# Side-chain replacements in a minibinder against Devosia hemerythrin

The binder covered a mostly helical patch of hemerythrin from Devosia, where proline, tyrosine and alanine residues lay among polar and charged side chains, beside a loop bearing a histidine and an aspartate.

Target sequence: MCGDCQPTDTVIDVRMIAPRLRHPMIFTAFENLGSGEAFIIINDHDPRPLQYQFAAEYPDQVDWAYEAQGPEVWQVRVTRRAA

Starting binder, 94 residues: QLFEGSLDFDYNNLTRSTVSELFNLVISAFSSKRVRRKLRRQKRIFVKAFKRWTAEEFDDILIMNADFAEENGGTLEVEQLSETRGRVIIRAHQ

Predicted structure:
């Protein structure tokens, strides 16, 4: 299910979330991260629009690292950088 | 006063212009300077990232703008015109 996950990782499986709830849940999770902390997004396609949305809303504050790149499962580790 | 606007799109031709037109439509629906500034910043990021957009990626962008519209007192709906074509409809009070 989650290839690089540790038991303590916060995982947001977007495939399981109603579309209206996705933005609030994902961005609240990011806002709750301390410096250097991360959560994991799992999706059924490349969440590239979300990457750009993070860049727009939190410039220079987001590390985006793919841990799985499809074709069926996409996994991204989103890390909050120090301000 | 009720604003209503629309944009037709083709899932087989999702380009930089498609995304630019979508953001322009959403920007036009809201009169708040703070709201427009946020939308213009998002537009610049998405337009600068021009690549081929998949249908799934474009649907993500539609959902993001629908959520934004609802947060600001409007609605964004998508009507299916054919197997490959759709219409975005945005409504807001200005």
């Amino acid at each position: 299910m989650c290839g690089d996950c540790q038991p303590t990782d916060t995982v947001i499986d977007v495939r399981m979330i109603a579309p209206r709830l996705r933005h609030p849940m994902i961005f609240t999770a990011f806002e709750n991260l301390g410096s250097g902390e991360a959560f994991i997004i799992i999706n059924d396609h490349d969440p590239r629009p979300l990457q750009y949305q993070f860049a727009a809303e939190y410039p220079d504050q987001v590390d985006w690292a793919y841990e799985a790149q499809g074709p069926e499962v996409w996994q991204v580790r989103v890390t909050r950088r120090a301000a | 006063q009720l604003f209503e606007g629309s944009l037709d799109f083709d899932y087989n031709n999702l380009t930089r212009s498609t995304v630019s037109e979508l953001f322009n439509l959403v920007i036009s629906a809201f009169s708040s300077k703070r709201v427009r500034r946020k939308l213009r910043r998002q537009k610049r990021i998405f337009v600068k990232a021009f690549k081929r957009w998949t249908a799934e990626e474009f649907d993500d962008i539609l959902i993001m703008n629908a959520d934004f519209a609802e947060e600001n007192g409007g609605t964004l709906e998508v009507e299916q015109l054919s197997e490959t074509r759709g219409r975005v409809i945005i409504r807001a009070h200005q």

All structures were predicted, and every verdict on binding came from those predictions rather than from measurement. Each variant was compared with the template, the best design up to that point. Residues belong to the binder unless assigned to the target.

## 1. F50->E

Loop residue F50 had no consistent contact with the target. With glutamate there, the variant was expected to be a much stronger binder and became the template. E50 found no consistent partner either, so the contacts did not explain the gain.

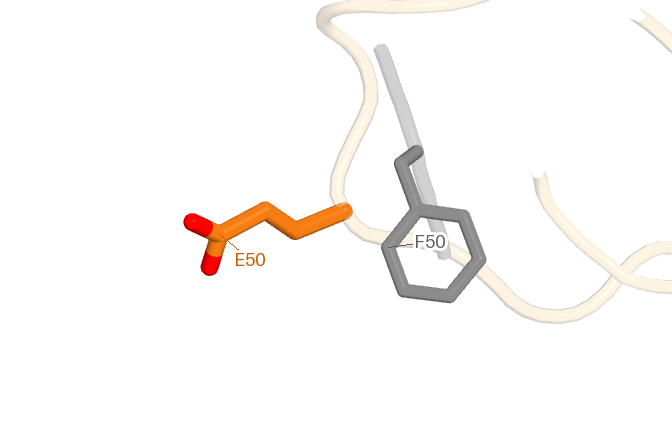
F50->E, with the old side chain gray and the new one orange; target residues, blue in other close-ups, were too distant to draw. The close-ups each come from a single predicted structure, whose polar contacts are dashed; some don't hold up in repeat predictions, and the text doesn't count them.

## 2. M64->S and D67->M

In helix 3, M64 rested on target P49 and Q53, while D67 grazed target R20 and H23. Predicted binding was about the same, and the template stayed. S64 hydrogen-bonded to target Q53, M67 lay against target R20 and P24, and I63 also reached that arginine. These contacts may have offset the loss of methionine at 64.

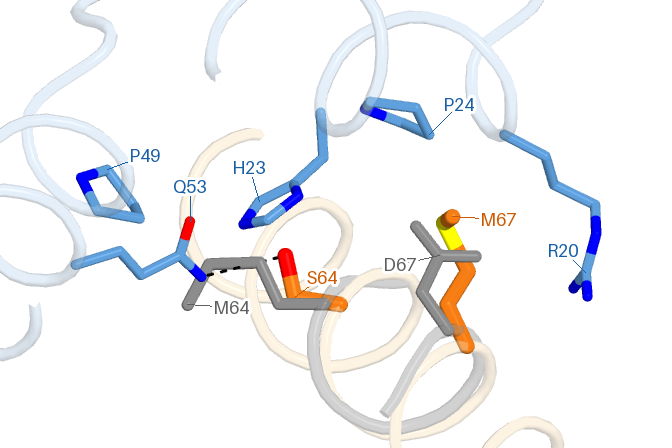
M64->S and D67->M with target R20, H23, P24, P49 and Q53.

## 3. E56->M and E57->S

E56 in helix 3 touched target H45, and its neighbor E57 met target P49 near the like-charged target D46. This pair was expected to give a weaker binder and was dropped. M56 and S57 kept the histidine and proline contacts, and the charge clash was gone, leaving the decline unexplained.

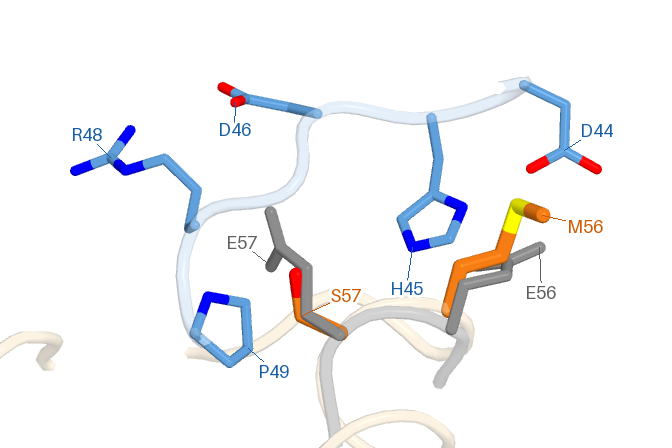
E56->M and E57->S with target D44, H45, D46, R48 and P49.

## 4. F46->R and E57->V

F46 in helix 2 lay against target P49 and Y52, and binder E57 shared that proline. A much weaker binder was expected, so the template stood. The variant could not be placed reliably on the target. Arginine may have suited the two rings poorly, though its effect was not separated from the valine's.

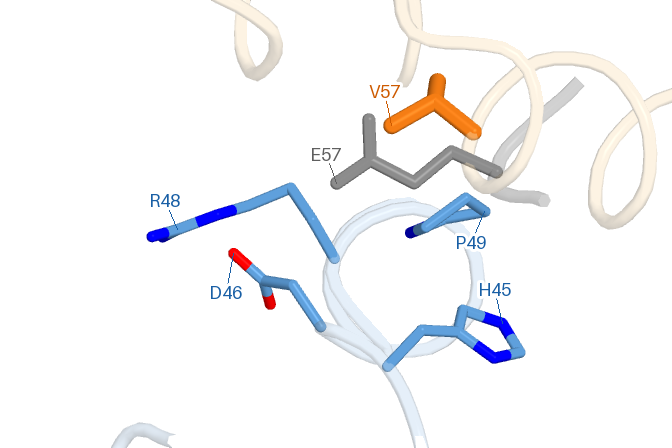
E57->V, overlaid on the template's pose, with target H45, D46, R48 and P49.

## 5. M64->H

M64, which spanned target P49 and Q53, was now replaced alone. The variant was expected to be a weaker binder and was set aside. H64 reached only target Q53, perhaps because a rigid, polar ring adapted less well than flexible methionine.

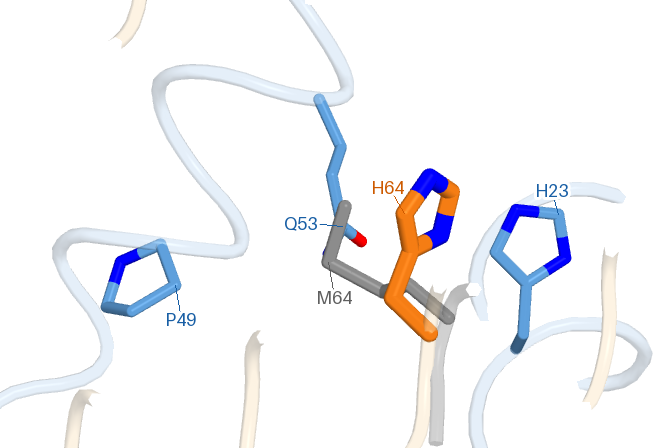
M64->H with target H23, P49 and Q53.

## 6. E56->R and D60->V

Both helix 3 acids touched target H45, and D60 also hydrogen-bonded to it and met target P49. The expected result was a much weaker binder, and neither replacement was kept. No dependable binding arrangement emerged. Valine's inability to form that hydrogen bond was a plausible cause, as was the charge reversal at 56.

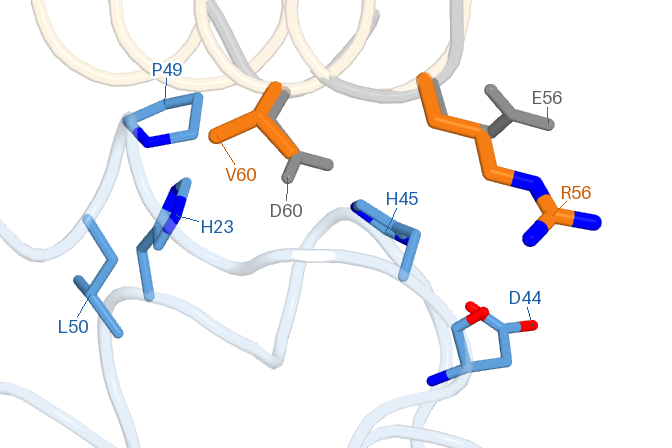
E56->R and D60->V, overlaid on the template's pose, with target H23, D44, H45, P49 and L50.

## 7. M64->V

Valine took the place of the methionine lying across target P49 and Q53. This variant was expected to be a much weaker binder than the template, which remained. V64 retained only target Q53. Its short, branched side chain, generally less comfortable in helices, may have fitted badly here.

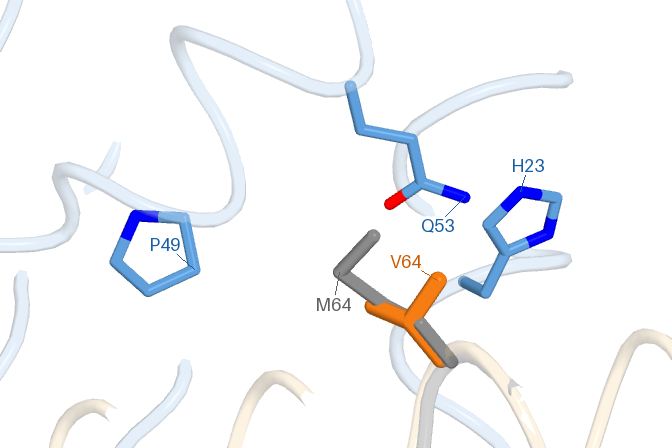
M64->V with target H23, P49 and Q53.

## 8. K38->L and F46->R

In helix 2, K38 formed a salt bridge with target E57, and F46 covered target P49 and Y52. Expected to be a much weaker binder, the variant was discarded. Its position on the target was uncertain. Losing the charge pair, putting a charge against the rings, or both could have been responsible.

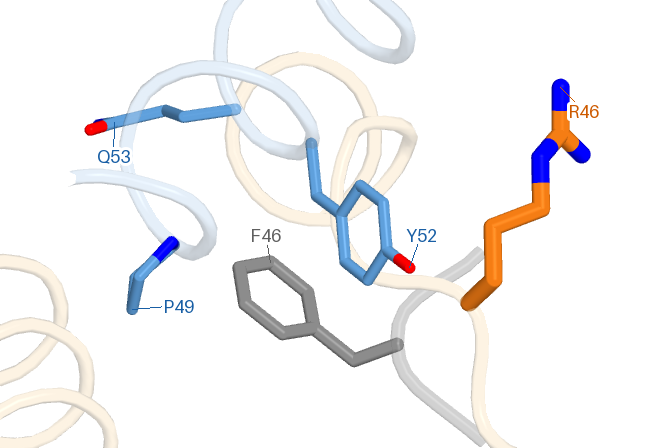
F46->R, overlaid on the template's pose, with target P49, Y52 and Q53.

## 9. I45->L and W53->F

I45 in helix 2 sat against target Y52, A55 and A56, while loop residue W53 touched target R48, P49 and Y52. The replacements were expected to make a much weaker binder and were not retained. L45 kept the alanines but lost the tyrosine, and F53 had no lasting contact. Side-chain shape and reach probably mattered here, beyond hydrophobicity alone.

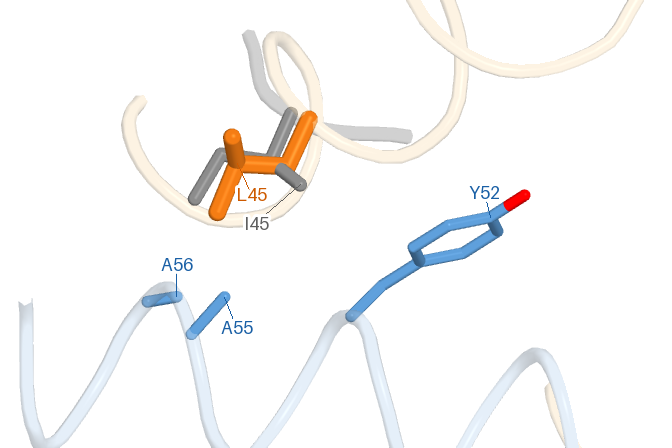
I45->L with target Y52, A55 and A56.

## 10. R41->L and E70->Y

R41 in helix 2 leaned on target A56, whereas E70 in helix 3 had no regular partner. The prediction was for a weaker binder, leaving the template unchanged. L41 only brushed target A56, and Y70 skimmed target R20. The tyrosine's marginal contact may not have made up for the shorter reach at 41.

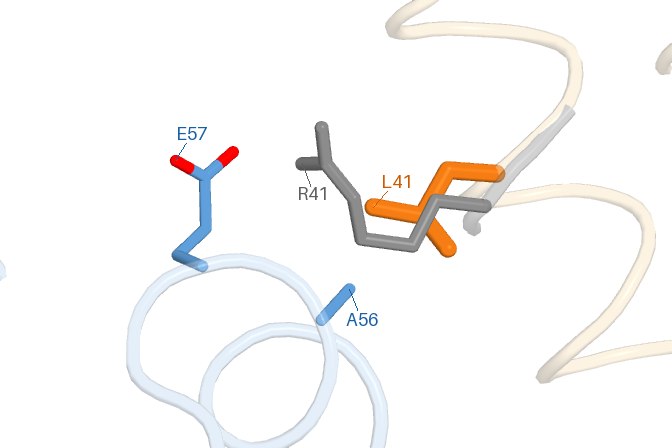
R41->L with target A56 and E57.

## 11. E56->Q

E56, resting against target H45, became the corresponding amide. The variant was expected to be a comparable binder and was not adopted. Q56 made the same contact, suggesting that the negative charge was dispensable when size and polarity were preserved.

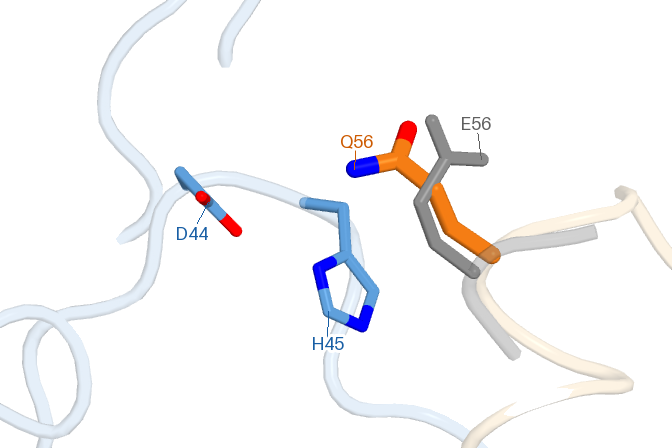
E56->Q with target D44 and H45.

## 12. F46->Y

This replacement added a hydroxyl to the ring that met target P49 and Y52. A much weaker binder was expected, and phenylalanine stayed. Y46 kept both contacts and hydrogen-bonded to the backbone of target P49, so the contacts alone did not explain the loss. Burying a polar group may have cost more than the bond returned.

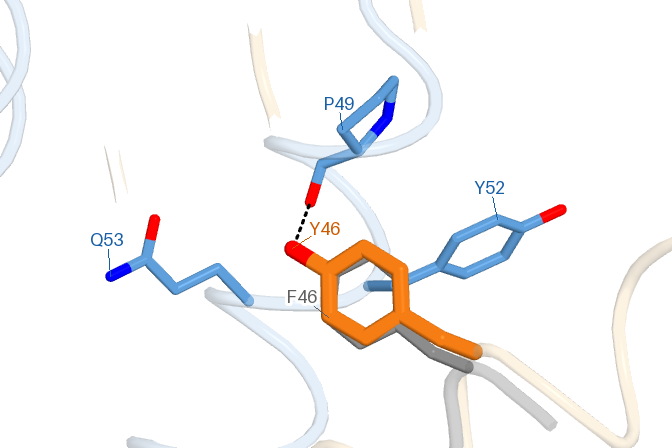
F46->Y with target P49, Y52 and Q53.

## 13. Q42->Y and E57->Q

Q42 in helix 2 touched target A56 and hydrogen-bonded to target E57. The binder's own E57 still sat on target P49, near the negative target D46. Together the replacements were expected to yield a stronger binder, which became the template.

Y42 kept the hydrogen bond and spread across target Q53, A56 and E57. Q57 stayed on target P49 and hydrogen-bonded to the backbone of target D46, although M64 lost its proline contact. Broader packing and relief of repulsion could each have helped.

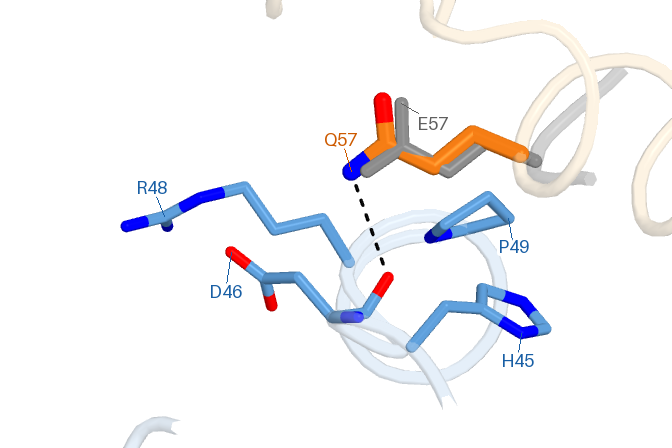
E57->Q with target H45, D46, R48 and P49.

## 14. I45->L and F46->R

In the new template, I45 contacted target Y52 and A56, and F46 contacted target P49, Y52 and Q53. The variant was expected to be a much weaker binder and went no further. As with every variant carrying R46, no reliable complex was predicted. That pattern suggested a poor tolerance for charge at 46, although arginine was never tried alone.

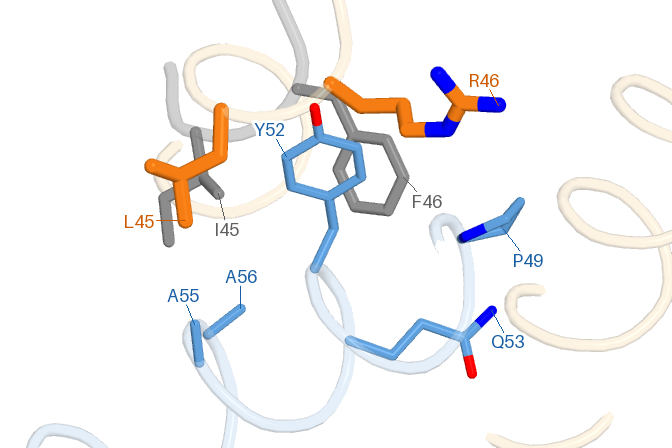
I45->L and F46->R with target P49, Y52, Q53, A55 and A56.

## 15. R41->K and A49->G

Along helix 2, R41 hydrogen-bonded to the backbone of target A56, and A49 touched target Y52. Expected binding hardly changed, so the template was retained. K41 preserved the hydrogen bond and lay against target A56, the G49 backbone hydrogen-bonded to target Y52, and E50 reached target R48. Lysine apparently could stand in as a long hydrogen-bond donor.

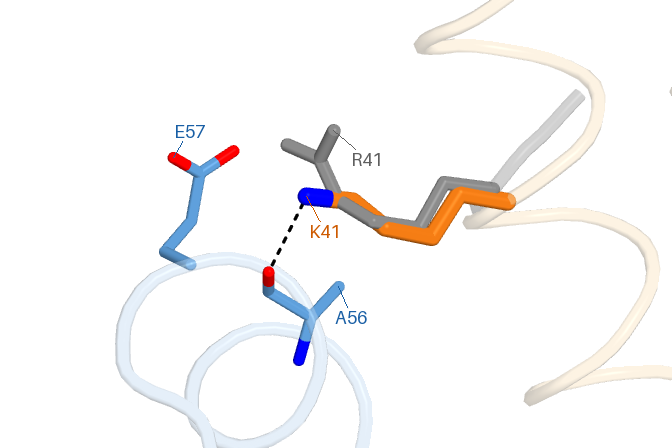
R41->K with target A56 and E57.

## 16. K38->R and D67->N

K38 was paired with target E57, while D67 made only glancing contact with target R20 and H23. This variant was expected to be a stronger binder, and both replacements were kept. R38 maintained the salt bridge, and N67 hydrogen-bonded to the backbone of target R20. That arginine also gained a contact with I63 and a salt bridge with E70, while Y42 added a hydrogen bond to target Q53. Closer engagement of target R20 was a likely contributor, but neither replacement was tested separately.

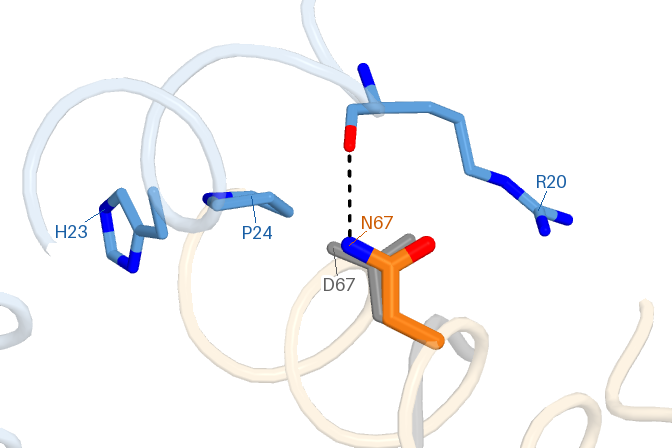
D67->N with target R20, H23 and P24.

## The best design and what the target favored

Variant 16 was the best overall and was expected to be a much stronger binder than the start. It carried K38->R, Q42->Y, F50->E, E57->Q and D67->N.

Final sequence: QLFEGSLDFDYNNLTRSTVSELFNLVISAFSSKRVRRRLRRYKRIFVKAEKRWTAEQFDDILIMNANFAEENGGTLEVEQLSETRGRVIIRAHQ

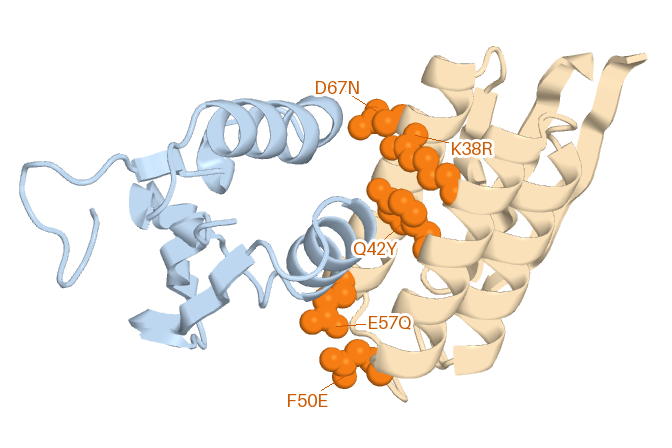
The final complex, with the target pale blue, the binder pale orange and side chains that differed from the start as orange spheres.

The predictions favored a closely fitted hydrophobic center, with I45, F46, A49, W53 and I61 covering the region around target P49 and Y52. Beside it, they favored tyrosine at 42 and flexible methionine at 64, both against target Q53.

Around this center, the preferred design used complementary polar groups. R38, E50 and E70 formed salt bridges with target E57, R48 and R20, respectively. E50 also hydrogen-bonded to target Y52, and D60 to target H45. A long donor at 41 and neutral amides at 57 and 67 reached the target's backbone.

The predictions disfavored tyrosine at 46 and histidine or valine at 64. With less certainty, since these replacements came in pairs, they also argued against arginine at 46, reshaping I45 and W53, and exchanging the charged residues at 38, 41, 56, 60 and 70 for hydrophobic ones.